Edits to a minibinder against Internal virion protein A

Target, Internal virion protein A: MMTLKKLTIGHLQDFLQNVRPLDIQEAEMGGVRFADTPLEELEECRCLVDENDNVYAIGGVEPIPDTDNVGAVWMLCTHRVEEHPIRFLKASKELLDFYLHVYKILANRAWLGNDLHIKWLTWMGANWQHKTPNDQCQYFYFQRKETPK

Starting binder: MIPRRRRDRRRRGYYSKLNDALLDFVVAILTGGDYDPEAALREAEARVEDPDDEEALHERRRAIRLAVLERLRQ

Folding the sequences together gives this model.
Amino acid sequence: MMTLKKLTIGHLQDFLQNVRPLDIQEAEMGGVRFADTPLEELEECRCLVDENDNVYAIGGVEPIPDTDNVGAVWMLCTHRVEEHPIRFLKASKELLDFYLHVYKILANRAWLGNDLHIKWLTWMGANWQHKTPNDQCQYFYFQRKETPK
Amino acid sequence: MIPRRRRDRRRRGYYSKLNDALLDFVVAILTGGDYDPEAALREAEARVEDPDDEEALHERRRAIRLAVLERLRQ
């Protein structure tokens, strides 16, 4: 059973020791180096862990300014998501459904070089949109559904 | 997914550009595609006195988006 927890120093160390290299590279495209980021700047981050407190991912949803119910969703993964993909995807889908009760739209862009994230976002039902001008990233959103399946 | 950059005074202009792009995308989605981010950027650039003033450009772009969002609420 996977659990969402507040990020502690121990979780951050485990994440940094196990983070996928492509996820480090994607973070740097966003101007973030987690190894150099003080924990107090990550206070709103959450981490997805297994029963042994092993970190699969860190991430969160931040309200988009000037909107009432739109969130910027993000997540970065350790290699454990590749080792146990089914349990990770199931937990991620449950978290997505939870956040879509809070936000009408979850949006961001994803680096096309990080094909694992592209596959997972697609599997979870992301609506892909246009690429960024430099063609390196592609915008996506998830939208709250008003009718059952 | 690209994480959101925290506040950095020396990097504020860079952070503002990233936020503008995502906000423009979100407004385009909320309007069903009627909002055109490129046209809005050109309008903001034409109305600001110095386009190299990143804060002034950011505030003009924000004002355009807010006007669109207010029309949606009507």

Every structure described here, and every gain, loss or tie in binding, is computed rather than measured.

1. If I29L is made in the starting binder, does predicted binding suffer? Result: No, it improves, and this variant becomes the current lead. In the binder's first helix, isoleucine touches target Q129 and Y141, whereas leucine touches I105 and Y141. Leucine may fit this hydrophobic patch better, although the pose also shifts and binder F25 loses target A107 and Y141.

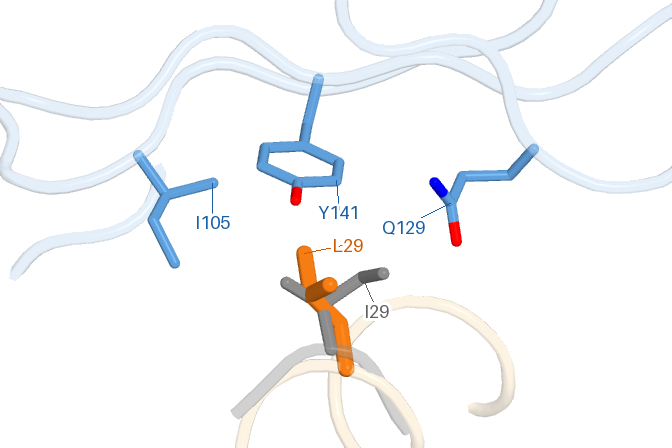
I29L, with the old side chain in gray, the new one in orange, and target I105, Q129 and Y141 in blue. Here and below, any dashes link polar atoms that lie close in one sampled model; the discussion ignores those that don't recur across predictions.

2. In which direction does R11K shift predicted affinity? Result: Neither; it is about unchanged, and the current lead keeps R11. Neither arginine nor lysine holds a steady target contact from this binder loop position, and the edit preserves the positive charge.

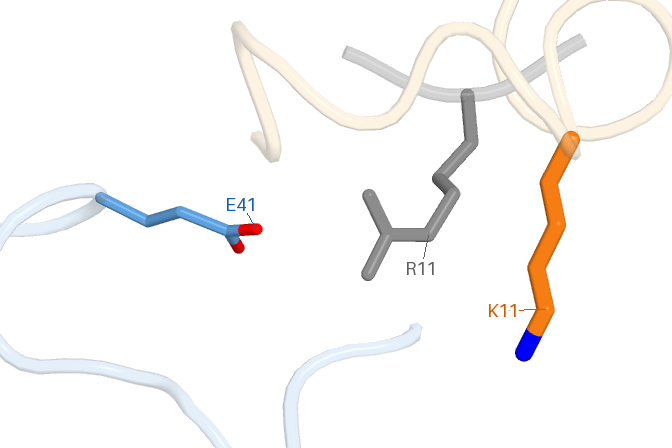
R11K, shown with target E41.

3. Is the R4Y variant expected to bind worse? Result: No, far better, and it becomes the current lead. In the binder's N-terminal loop, arginine only grazes target W74. Tyrosine rests against target E62 and A72 and adds a backbone hydrogen bond to W74, while binder I2 gains target C137. The broad ring probably fills space that the flexible arginine leaves open.

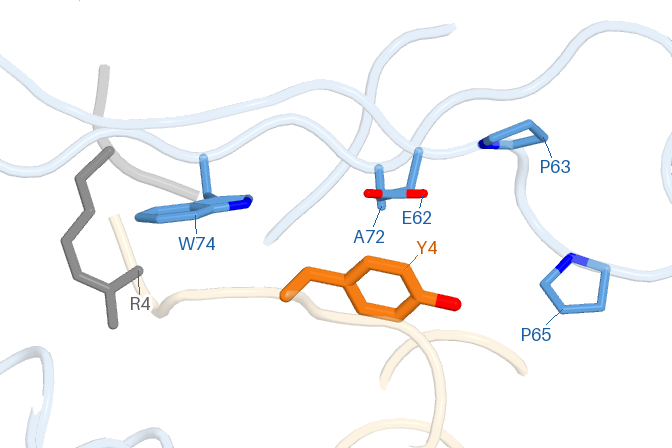
R4Y among target E62, A72 and W74, with the old binder laid onto the new pose.

4. Compared with the current lead, does L23E improve modelled binding? Result: Yes, and the edit is carried forward. Both side chains touch target I64 and P65 from the first helix, and binder Y4 now reaches I64 too. The contacts at position 23 do not explain the gain, but a partly exposed site could favor a charged side chain that water can solvate.

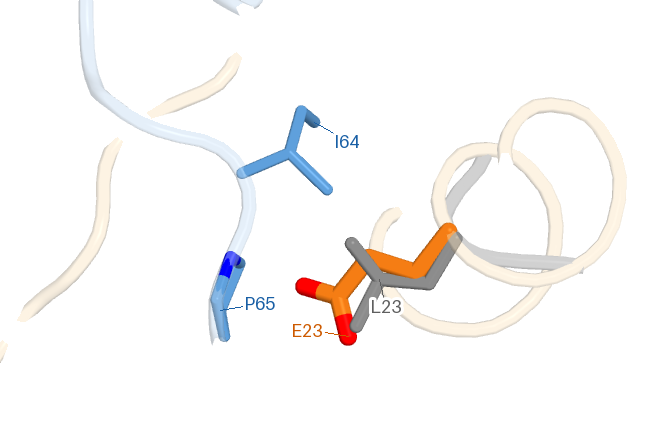
L23E beside target I64 and P65.

5. If R6E is made, does predicted binding suffer? Result: No, it holds steady, and the current lead keeps R6. This binder loop residue loses its salt bridge with target E62 but retains a backbone hydrogen bond to it. In this setting the salt bridge seems dispensable.

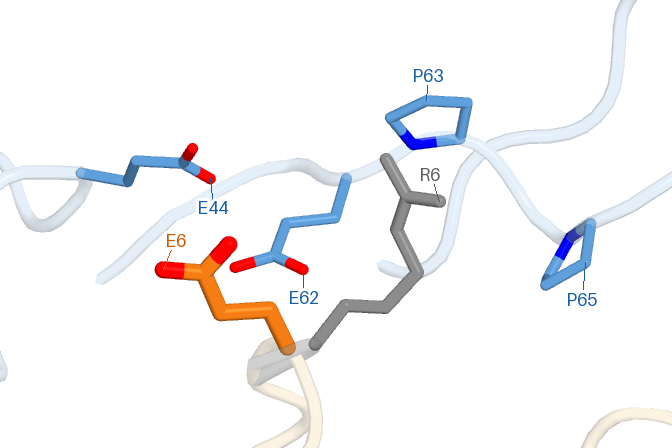
R6E with target E44, E62, P63 and P65.

6. Which way does R7V move computed affinity? Result: Neither way, so the edit is not kept. Neither residue makes a lasting target contact from this part of the binder loop, which may be why a small hydrophobic side chain can stand in for a long charged one.

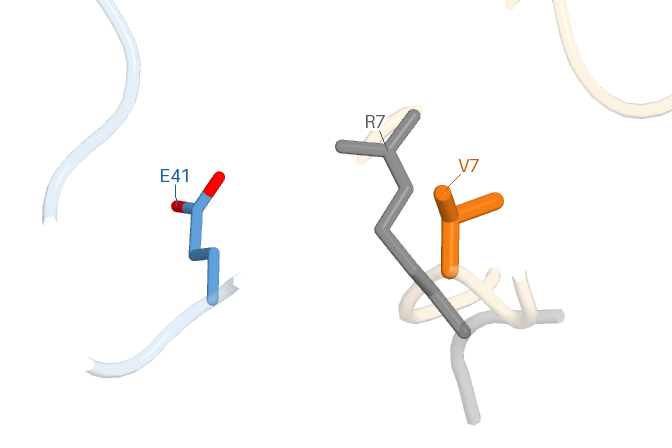
R7V, shown with target E41.

7. Is the P3Y variant predicted to bind worse? Result: No, better, and it becomes the current lead. Proline in the binder loop touches target A27, V32 and W74; tyrosine touches V32, F34 and W74, aromatic and hydrophobic neighbors that plausibly suit its ring. The loop also rearranges: binder I2 gains target M29 and binder R6 gains target E44, while I2 and Y4 each give up a backbone hydrogen bond.

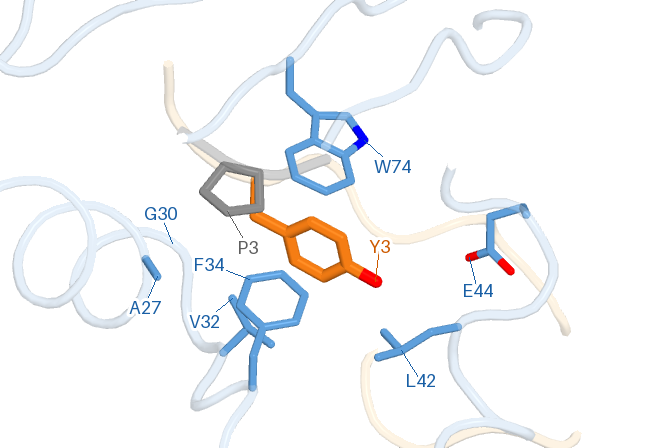
P3Y among target A27, V32, F34 and W74.

8. Against the current lead, which now carries Y3, does R6E improve predicted binding? Result: No, it declines, and R6 stays. Here arginine lies against target E44 and E62 and forms a salt bridge with E62. Glutamate instead has a backbone hydrogen bond to E62 and touches target P65. The edit is neutral in variant 5, so its cost may come from the rearranged loop placing this residue against two acidic side chains.

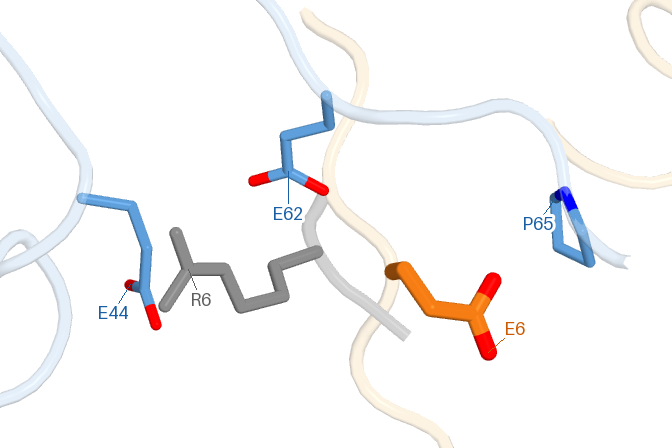
R6E with target E44, E62 and P65.

9. If Y3I is made, does modelled binding suffer? Result: Yes, and Y3 stays. Isoleucine keeps target V32 and W74 and adds A27 and L76, but loses F34. Binder R6 also stops packing against target E44 and E62. As isoleucine and proline both trail tyrosine, the site appears to prefer a large aromatic ring to a smaller aliphatic group.

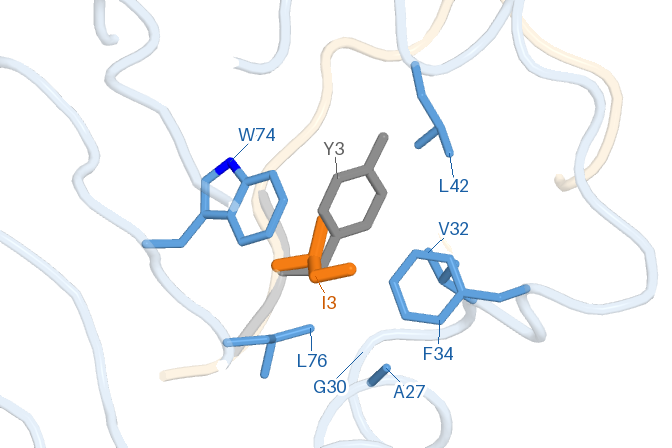
Y3I among target A27, V32, F34, W74 and L76.

10. In which direction does E23I shift predicted affinity? Result: Sharply downward, and E23 stays. Glutamate touches target P65 in the current lead, while isoleucine touches both I64 and P65. Meanwhile binder Y4 loses target I64 and binder I2 loses target M29. Y4 also lacks that contact when position 23 is leucine, so a hydrophobic residue here may compete with it for I64.

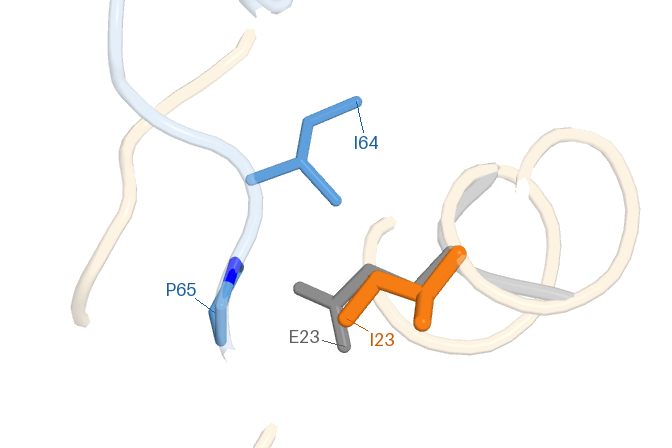
E23I beside target I64 and P65.

11. Is the L29W variant expected to bind worse? Result: Yes, far worse, and L29 stays. Tryptophan meets the same target residues as leucine, I105 and Y141, yet the binder loop changes: R6 loses packing against target E44 and E62, and target G31 exchanges binder R5 for Y14 and Y15. The bulky indole may fit only by disturbing how the rest of the binder sits.

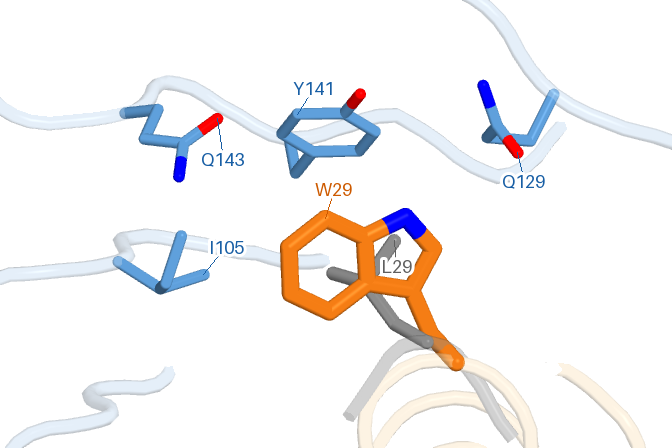
L29W with target I105, Q129, Y141 and Q143.

12. Compared with the current lead, does R11N improve computed binding? Result: No, it declines, and R11 stays. In this lead, arginine touches target E41, hydrogen-bonds to its backbone and forms a salt bridge with target E44. Asparagine holds no steady contact, probably because it lacks the reach and charge. The neutral R11K edit preserves charge and comes in a design without these contacts.

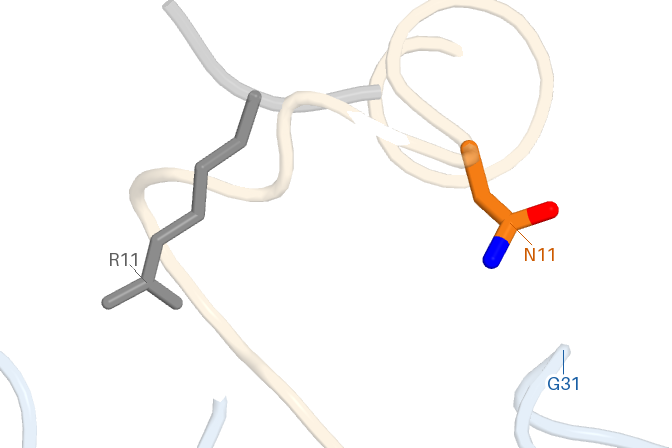
R11N with target G31, the old binder laid onto the new pose.

13. If I2T is made, does predicted binding suffer? Result: Yes, and I2 stays. Near the binder's N-terminus, isoleucine nestles against target E26, M29, R109 and C137, with backbone hydrogen bonds to N108 and R109. Threonine touches only target E26 and A27. The smaller, more polar side chain seems unable to hold the backbone where those bonds form.

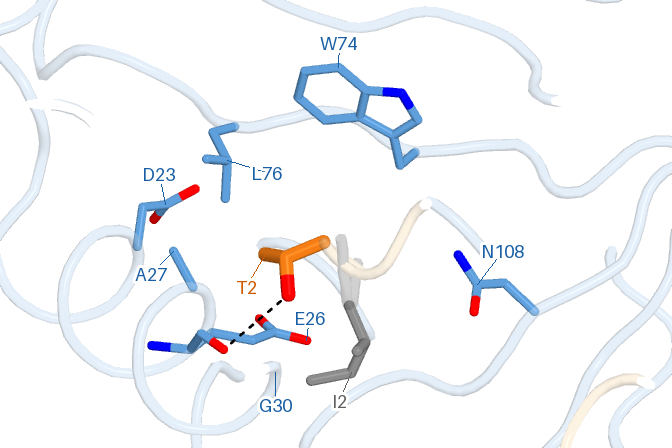
I2T among target E26, A27 and N108.

14. Which way does I2V move modelled affinity? Result: Downward, so I2 again stays. Valine touches target A27 and L76 and keeps none of isoleucine's contacts, including the backbone hydrogen bonds. Valine is nonpolar but close to threonine in size, so the two variants together suggest that side-chain length matters here.

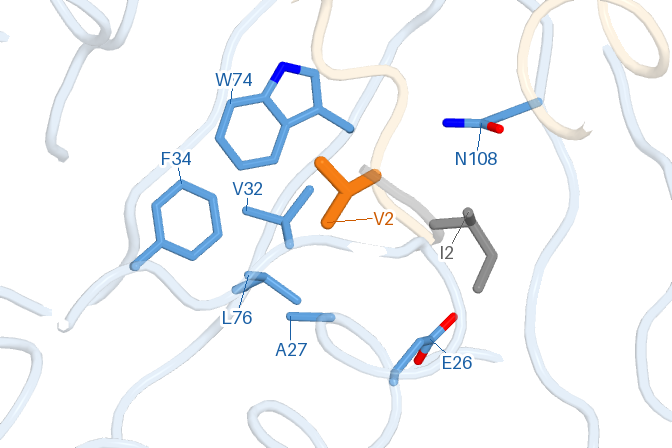
I2V among target E26, A27, L76 and N108.

15. Is the L66F variant predicted to bind worse? Result: Yes, worse, and L66 stays. Both residues lean on target D66 from the binder's third helix, so the local contacts do not explain the drop. A larger ring may nudge the binder, since binder R5 trades target G31 for E41 and binder R6 loses target E44.

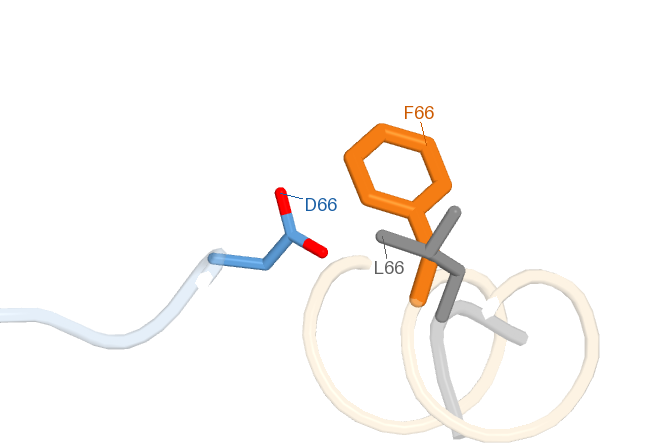
L66F beside target D66.

16. Does Y4V improve predicted binding over the current lead? Result: No, it declines, and Y4 stays. Tyrosine spans target E62, I64 and A72, whereas valine finds no stable partner and is probably too short to reach them. Nearby, binder I2 loses target M29 and binder R6 loses target E44.

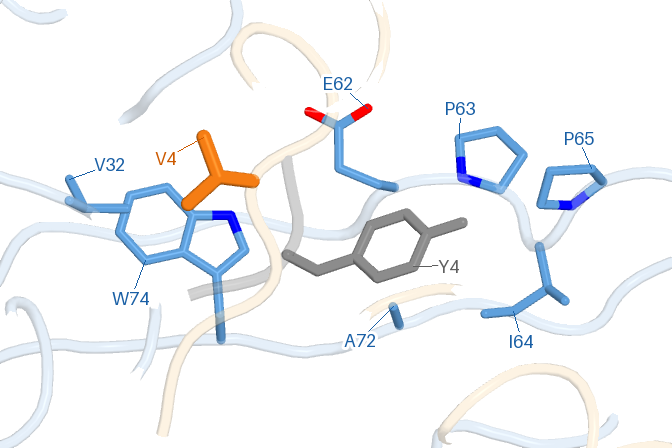
Y4V with target E62, I64, A72 and W74.

17. If Y4I is made, does computed binding suffer? Result: Yes, and the current lead keeps Y4. Isoleucine leaves tyrosine's partners for target V32 and W74. The pose shifts, with binder M1 losing target V73 and binder I2 moving off target E26 and M29. Hydrophobicity alone apparently cannot replace the ring's shape and reach.

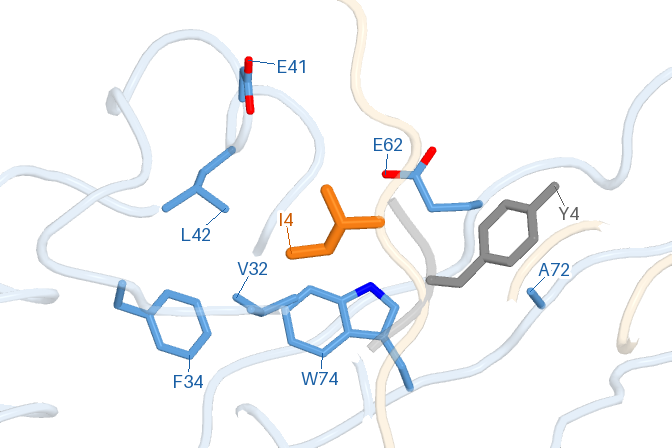
Y4I with target V32, E62, A72 and W74.

18. In which direction does L22R shift predicted affinity? Result: Steeply downward, and L22 stays. Leucine in the first helix sits against target I64, N108 and Y139. The arginine variant cannot be placed reliably on the target, so its contacts are unknown. A likely cause is the cost of burying a long, charged side chain in a largely nonpolar site.

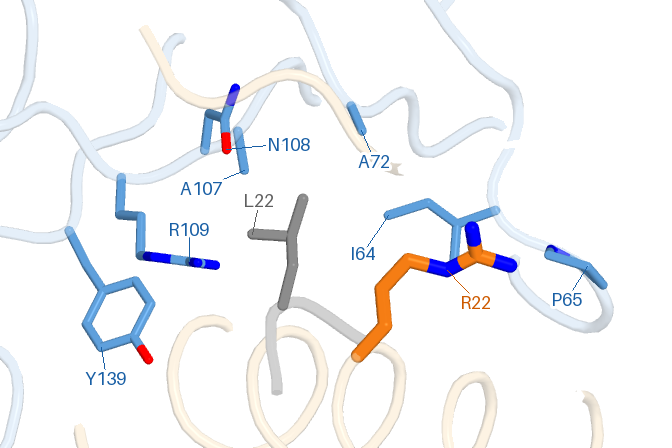
L22R among target I64, N108 and Y139.

19. Is the R62K variant expected to bind worse? Result: Yes, worse, and R62 stays. Arginine in the third helix forms a salt bridge with target D66, while lysine makes no persistent contact. Both are positive, so arginine's greater reach and forked hydrogen-bonding group probably make the difference.

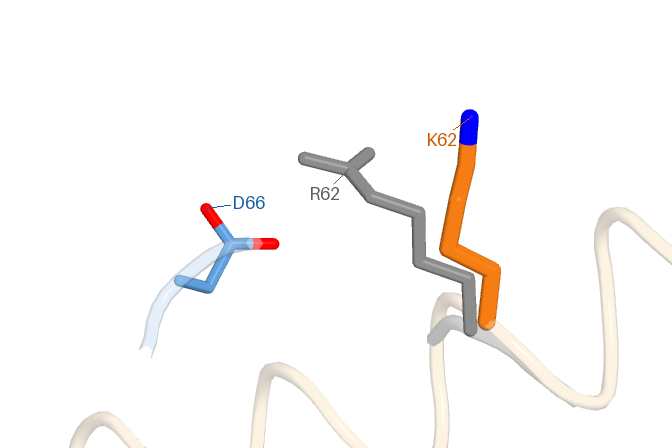
R62K beside target D66.

The best design overall is variant 7, which carries P3Y, R4Y, L23E and I29L and is predicted to bind far better than the start, with a confidently modelled interface.

Final binder: MIYYRRRDRRRRGYYSKLNDALEDFVVALLTGGDYDPEAALREAEARVEDPDDEEALHERRRAIRLAVLERLRQ

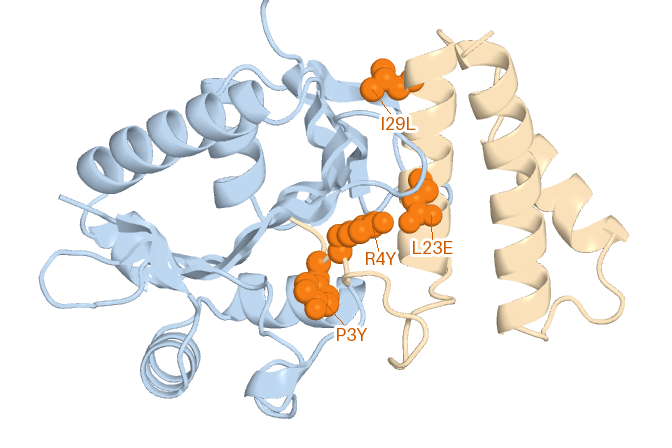
The whole final complex, with the target in pale blue, the binder in pale orange and the side chains that differ from the start as orange spheres.

The predictions favor a binder whose N-terminal loop lies closely along the target. Binder M1, never edited, sits among target V73, W74, M75, W120, L121 and F140. After it, the preferred residues are isoleucine at position 2, tyrosine at 3 against target V32, F34 and W74, and tyrosine at 4 against target E62, I64 and A72. With both tyrosines present, arginines at binder positions 6 and 11 are favored beside the target's acidic E41, E44 and E62.

In the binder's first helix, the predictions favor leucine at 22, leucine at 29 facing target I105 and Y141, and glutamate at 23. In the third helix they favor arginine at 62 and leucine at 66, both meeting target D66. They argue against smaller side chains at binder positions 2 to 4, loss of the positive charge at 6 or 11, arginine at 22, an aliphatic residue at 23, bulky aromatics at 29 or 66, and lysine at 62.